A minibinder against a bacterial YbaK-like domain

A phenylalanine on a β-strand marks this site on the target, a bacterial YbaK/aminoacyl-tRNA synthetase-associated domain-containing protein. Around it lie loops bearing acidic side chains, a histidine and an isoleucine. The structures and binding outcomes described here are all predictions, with no laboratory measurement behind them.

Target sequence: MRVEQVKQHLAKYQLSESIITLDESSASVEEAAKALHIQPEQVAKSLTFSSEEGCIMVLLAGDRKVHNGKFKRTFHTKPHMLSSDQVLAYTNHEVGGVCPFGVNDHVFVYLDRSLQNYDYVYPACGERNNAIKLTPQQLYEISQAIDWVDVAKDQ

Starting binder, 93 residues: NNSRRQRTAQRLYDALDEVYGNVKTMTLADIERKRRQFQRLAGELGPEVYSQEELDAFEEAAALIAKGDPKDYAKIYKILLHLMAAAKRAMEQ

Backbone model:
Amino acid sequence: MRVEQVKQHLAKYQLSESIITLDESSASVEEAAKALHIQPEQVAKSLTFSSEEGCIMVLLAGDRKVHNGKFKRTFHTKPHMLSSDQVLAYTNHEVGGVCPFGVNDHVFVYLDRSLQNYDYVYPACGERNNAIKLTPQQLYEISQAIDWVDVAKDQ
Amino acid sequence: NNSRRQRTAQRLYDALDEVYGNVKTMTLADIERKRRQFQRLAGELGPEVYSQEELDAFEEAAALIAKGDPKDYAKIYKILLHLMAAAKRAMEQ
């Protein structure tokens, strides 16, 4: 069911056949980078935070962490990460497969500018062993991101 | 020219922000006034800032605000945030 929602969403963009299914886990940044033969920075990880209106989902480069101050200035709330049960409830995705595709109206998707440092980035597609290769601009469009944000710690 | 576009985009951003802050309290008259304001200002900016799909999305948000069902609030806010982001990009060119 969850994979079908992701495939249905991606089909709107002619990308449902572009899902990369792996023989091994890609549930963590390290696992995804190894399985895809890419750098950790090219993994687009999805972090989920509570908000008054639902869930804030931020995608950022796999090697980056959220800067609490930048997050608070951008979203006007402290970054309170969702528990695993909350992630499932809001996104219909299990931890390790969280992605912005096929999420409900209560998930507010944003992309961090750390994703713009590479020609291609690799978000998950709703399972612990899949991903998709996208340009940052493709990711912005197909994730239906609200805006680009600057909420990652400097390296 | 770019200065005129930037000022129009700022006015549109401010109008959308006002709607965003008053989703739960706007009267039907307020909503109709904001619809006309959005149509006018979006028309001045042109299709490169707002596609027809985005114009239709504002009409949907206005209709949902008028309905007043709390189940729709997240959708309304999401539409407004998308439109505000487009106005912001037009201001920053």

The binder initially meets the target through helix 4, from Ala74 to Arg89. Each mutant is made from and compared with the reference, the best design up to that point.

1. Once p.Ala74Gly is adopted, the binder is predicted to bind more tightly. Ala74 rests against target His106 and Phe108, whereas Gly74 hydrogen-bonds to His106 through its backbone, perhaps because losing the methyl group allows a closer approach. Binder Tyr20, on helix 1, also gains packing and a hydrogen bond with target Glu53. The gain comes despite lost contacts from binder Lys78, His82 and Lys88 to target Ile146, Gln144 and Asp147, respectively. This mutant becomes the reference.

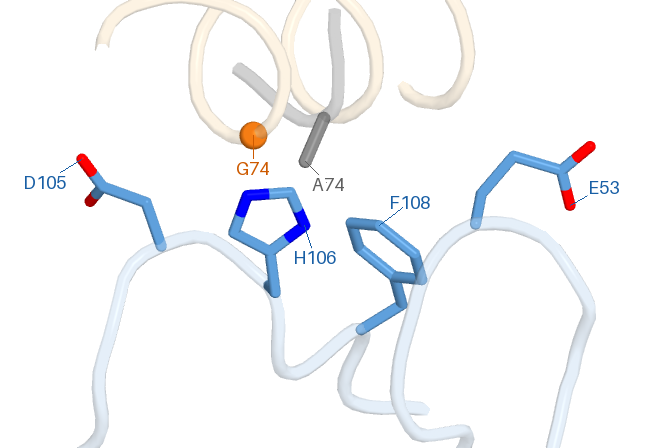
The p.Ala74Gly site beside target Glu53, Asp105, His106 and Phe108, with the old side chain gray, the new residue orange and target residues blue. Dashes in these pictures mark polar contacts in a single prediction; the text follows the consensus of the predictions, so the two can differ.

2. According to the structural model, p.His82Thr decreases binding. His82 lies against target Ile146, which the shorter threonine scarcely reaches. The imidazole ring probably covers this hydrophobic side chain better, and His82 stays.

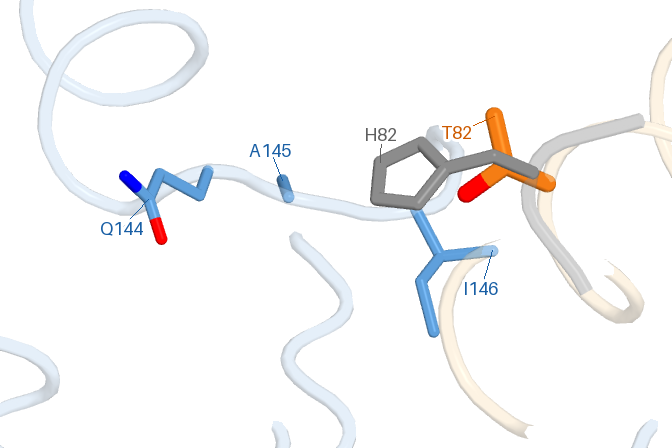
The p.His82Thr substitution with target Gln144, Ala145 and Ile146.

3. With p.Arg11Glu/p.Tyr77Lys, the binder may well bind far less avidly. Neither residue at position 11, on helix 1, makes lasting contact. Lys77 forms a salt bridge with target Glu53 but gives up the tyrosine's contact with Phe108, and the Gly74 hydrogen bond and Tyr20 packing also disappear. The new ion pair seems poor compensation, although Glu11 may share the blame.

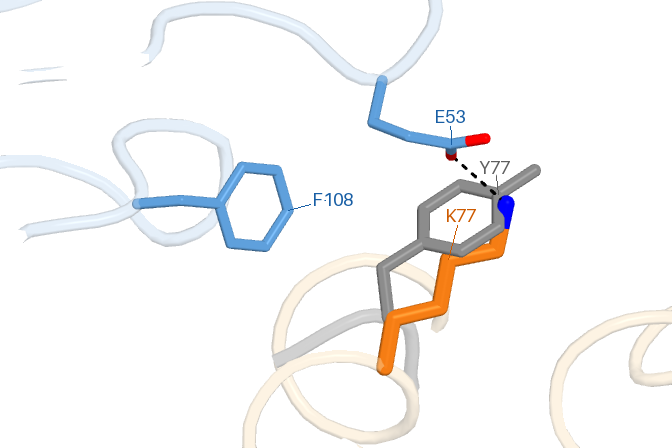
The p.Tyr77Lys substitution with target Glu53 and Phe108.

4. Benchmarked against the reference, p.Tyr73Glu/p.Lys75Glu ranks far lower for predicted binding. Tyr73 and Lys75 only graze target His106 and Asp105, respectively, yet the mutant has no reliable binding pose. Two new carboxylates near an acidic loop may be repelled, but this pair does not separate their effects.

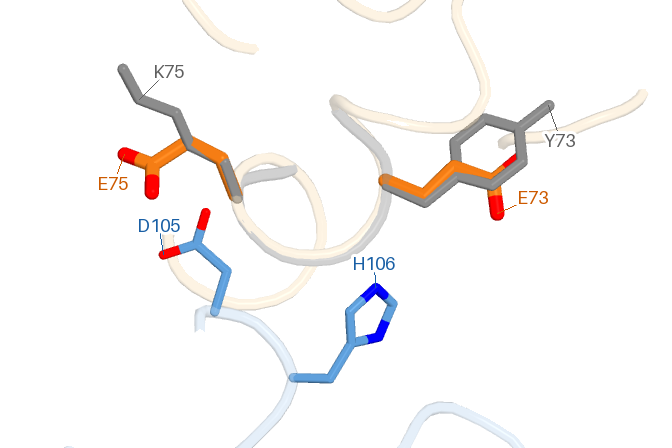
The p.Tyr73Glu/p.Lys75Glu mutant laid onto the reference pose, near target Asp105 and His106.

5. Relative to the reference, p.Lys75Glu alone makes a far poorer binder in the model. Again no dependable pose emerges, so this charge reversal suffices without Glu73. Repulsion from target Asp105 is a plausible cause, since charges interact even where side chains hardly meet.

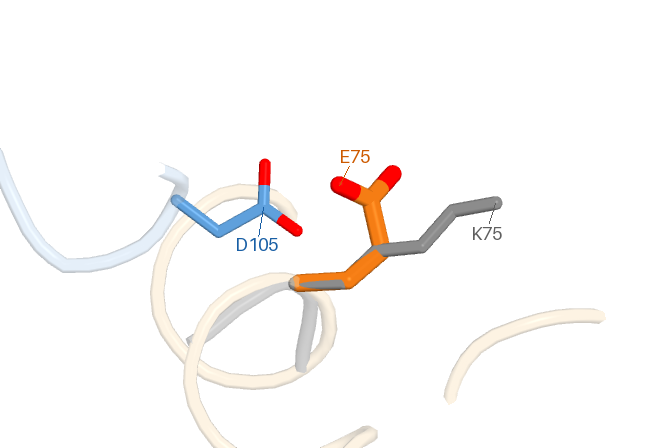
The p.Lys75Glu mutant superposed on the reference pose, beside target Asp105.

6. Next comes p.Lys78Leu/p.Ala85Val, which is expected to bind far more weakly than the reference. The model cannot place it with confidence. In the reference, Lys78 lies along target Asp105 and Phe108 and hydrogen-bonds to the backbone of Asp105 and Val107, bonds that a leucine side chain cannot make. Valine also adds bulk where Ala85 meets target Ile146 and Asp147, so either substitution could be responsible.

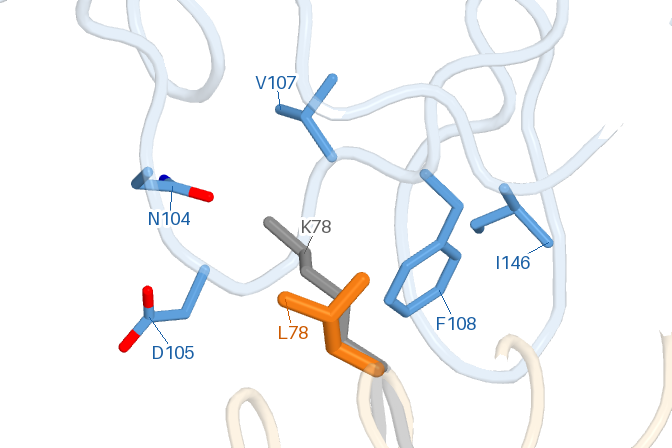
The p.Lys78Leu substitution overlaid on the reference pose, with target Asn104, Asp105, Val107, Phe108 and Ile146.

7. Once p.Tyr20Arg/p.Lys75Arg is introduced, the binder is predicted to hold the target more tightly. Arg20 replaces the tyrosine's hydrogen bond and packing against target Glu53 with a salt bridge. Arg75, like the lysine, only brushes Asp105, and binder Lys88 regains its salt bridge to Asp147. Better charge pairing is a reasonable explanation, though neither substitution earns sole credit. Both pass into the new reference.

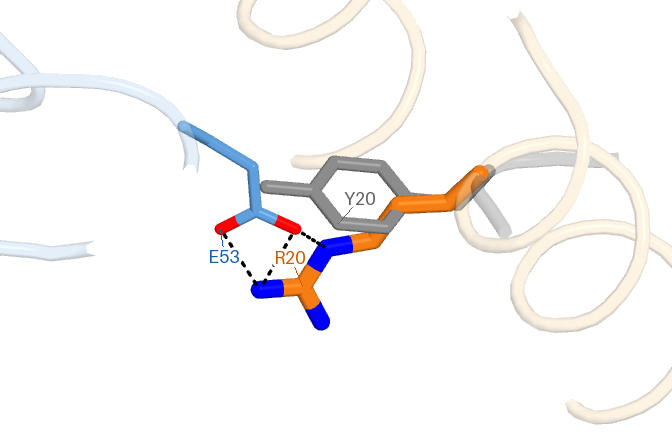
The p.Tyr20Arg substitution beside target Glu53.

8. According to the model, p.Arg20Tyr/p.Leu81Val greatly decreases binding. No credible pose remains. The pair removes the arginine that binds target Glu53 and shortens the leucine that rests on Phe108 and Ile146. Because earlier designs dock with Tyr20, suspicion falls on valine, whose β-branched shape may suit neither the helix nor this hydrophobic patch.

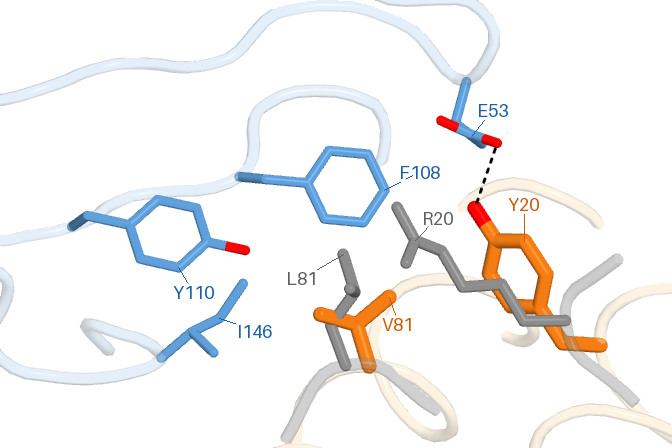
The p.Arg20Tyr/p.Leu81Val substitutions with target Glu53, Phe108, Tyr110 and Ile146.

9. With p.Ala85Leu, the binder may well bind much less avidly. Ala85 fits against target Ile146 and Asp147, but leucine contacts Tyr110 instead and the binder shifts. Binder Tyr13 and Arg20 find new partners in target His76 and Glu52, while Gly74 loses its bond to His106 and Lys78 its contacts with Asp105 and Val107. The larger side chain apparently does not fit the original arrangement.

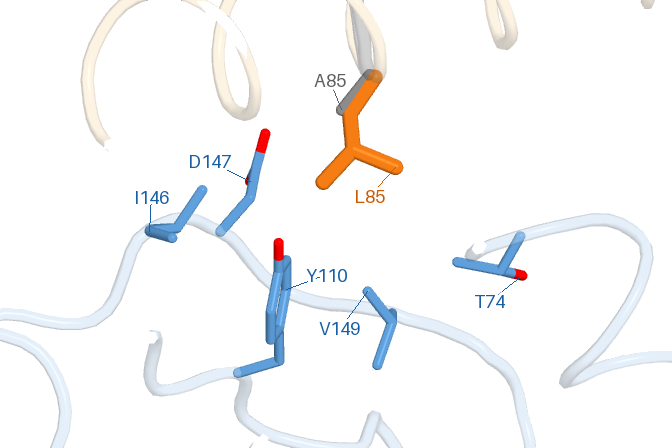
The p.Ala85Leu substitution, with the old binder laid onto the new pose, among target Thr74, Tyr110, Ile146, Asp147 and Val149.

10. Set against the reference, p.Leu81Lys/p.Ala85Val ranks far lower for computed binding. Its placement on the target is uncertain. Lysine would bring a charge to the nonpolar surface of target Phe108 and Ile146, and valine may crowd Ile146 and Asp147 one helical turn along. Their contributions cannot be separated.

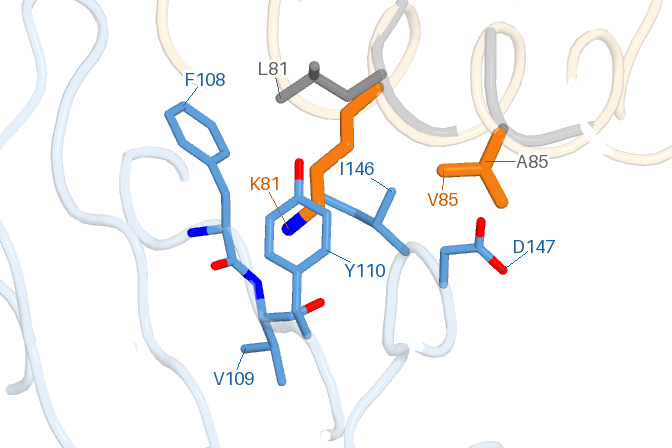
The p.Leu81Lys/p.Ala85Val mutant laid onto the reference pose, with target Phe108, Val109, Tyr110, Ile146 and Asp147.

11. Relative to the reference, p.Arg75Gly makes a poorer binder by prediction. Both residues have only marginal contact with target Asp105, but farther along the helix Ala85 loses Ile146 and Lys88 loses its salt bridge to Asp147. Glycine removes a positive charge and, directly after Gly74, may loosen the helix.

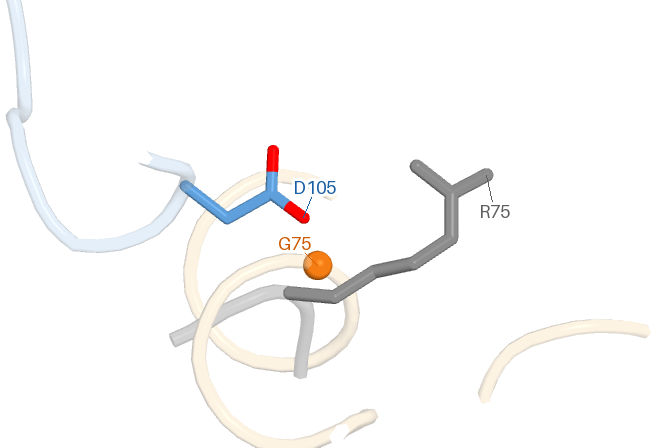
The p.Arg75Gly substitution beside target Asp105.

12. The p.Tyr77Asn mutant is expected to bind more weakly than the reference. Asparagine still touches target Glu53 and Phe108, so a change of partners does not explain the result. A small polar amide presumably covers them less well than an aromatic ring.

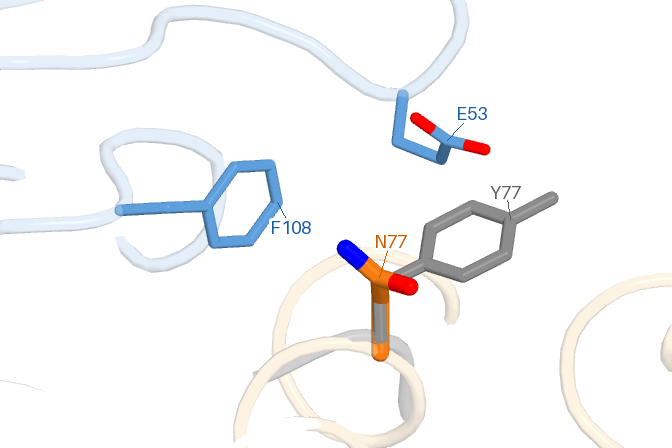
The p.Tyr77Asn substitution with target Glu53 and Phe108.

13. Once p.Gly74Asn/p.Lys78Phe is in place, the binder is predicted to bind far more loosely. It has no trustworthy pose. Asparagine adds a side chain where Gly74 approaches target His106, and phenylalanine removes the Lys78 amino group, which in this reference bonds to the backbone of Asn104 and Val107. Either change might unseat the helix.

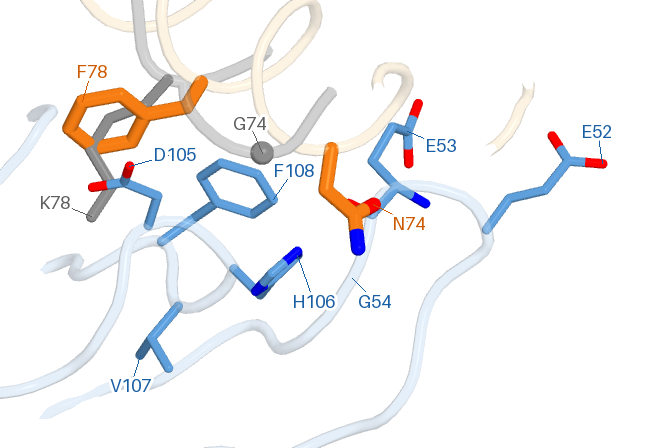
The p.Gly74Asn/p.Lys78Phe substitutions with target Glu52, Glu53, Asp105, His106, Val107 and Phe108.

14. According to the structural model, p.Leu81Tyr/p.Arg89Lys reduces binding. Tyr81 keeps the leucine's contacts with target Phe108 and Ile146 and adds a hydrogen bond to Glu53. Lys89, however, has no persistent contact, whereas Arg89 forms a salt bridge with Asp147. Losing arginine's reach may outweigh the new bond, or the tyrosine may itself fit less well.

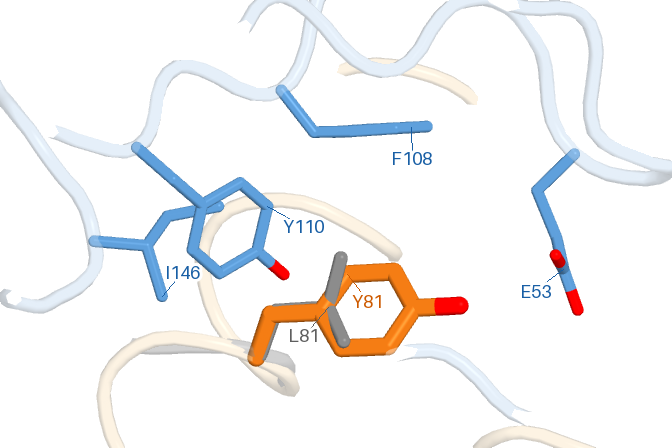
The p.Leu81Tyr substitution with target Glu53, Phe108, Tyr110 and Ile146.

15. With p.Lys78Met, the binder may well bind far less avidly. No convincing pose is found. Methionine is long and flexible like lysine but has no charged amino group to offer the backbone carbonyls of target Asn104 and Val107. This single substitution suggests that packing against Asp105 and Phe108 is insufficient, in keeping with the leucine and phenylalanine mutants.

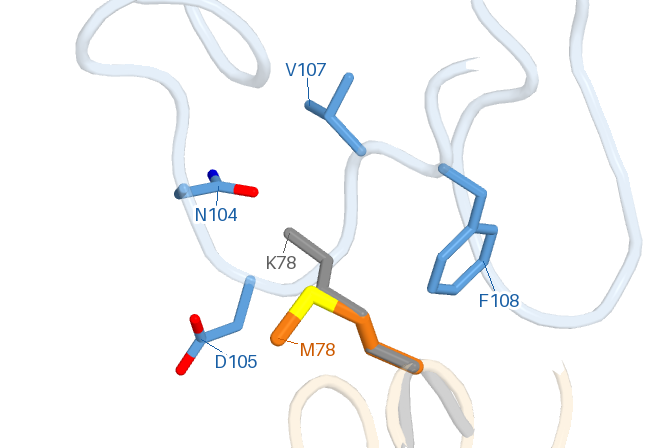
The p.Lys78Met mutant superposed on the reference pose, with target Asn104, Asp105, Val107 and Phe108.

16. Benchmarked against the reference, p.Arg89Tyr ranks far lower for predicted binding. The salt bridge to target Asp147 disappears, Tyr89 finds no steady partner, and the binder moves. Together with the Lys89 mutant, this suggests that the long, charged arginine helps secure this end of the helix.

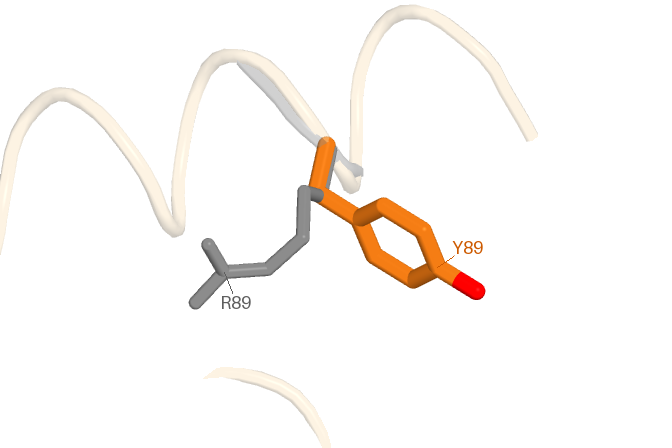
The p.Arg89Tyr substitution, with the old binder laid onto the new pose and no target residue near enough to draw.

17. Relative to the reference, p.Arg20Tyr/p.Leu81Ala yields a much poorer binder in the model. Tyr20 touches target Glu53 without the arginine's salt bridge, and Ala81 still meets Phe108 and Ile146, though with less surface to offer. Binder Arg75 settles against Asp105, while Lys88 loses its salt bridge to Asp147. Weaker charge pairing and thinner packing may both contribute. Since alanine retains a pose here, size alone does not explain its loss with Val81.

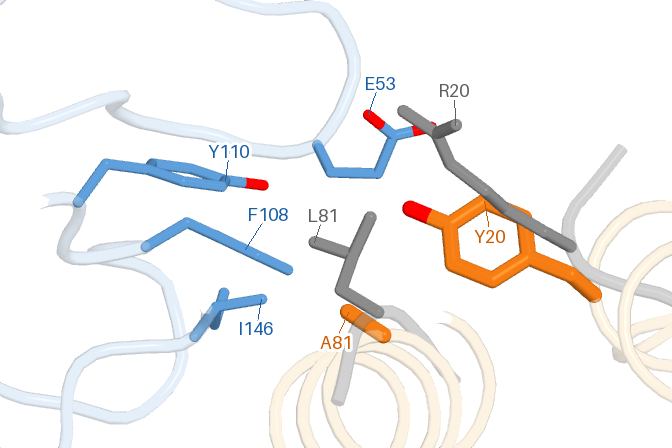
The p.Arg20Tyr/p.Leu81Ala substitutions with target Glu53, Phe108, Tyr110 and Ile146.

The best design overall is mutant 7, which carries p.Tyr20Arg/p.Ala74Gly/p.Lys75Arg. It is predicted to bind far better than the starting binder, and its interface is modelled with confidence.

Final sequence: NNSRRQRTAQRLYDALDEVRGNVKTMTLADIERKRRQFQRLAGELGPEVYSQEELDAFEEAAALIAKGDPKDYGRIYKILLHLMAAAKRAMEQ

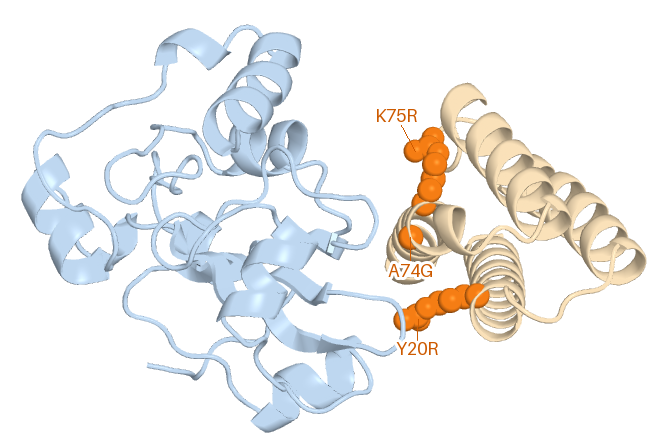
The whole final complex, with the target pale blue, the binder pale orange and side chains that differ from the start as orange spheres.

The predictions favor a helix that covers target Phe108 and Ile146 with closely fitted side chains: aromatic Tyr77, nonpolar Leu81 and His82, which also hydrogen-bonds to the backbone of target Gln144. Two binder positions do best when small, with Gly74 bonding to target His106 and Ala85 lying against Ile146 and Asp147. Lys78 appears to anchor the helix by directing its amino group at the backbone of target Asn104 and Val107.

Around this center, the predictions favor positive charge: binder Arg20 opposite target Glu53, Arg75 near Asp105, and Lys88 and Arg89 at Asp147. They disfavor an acid or glycine at binder position 75, a nonpolar residue at 78, added bulk at 85, shorter side chains at 77 and 82, and loss of arginine at 89. Every replacement of Leu81 also scores worse, though always alongside a second substitution. A new hydrogen bond or salt bridge is no assurance of better predicted binding when it comes at the cost of existing contacts.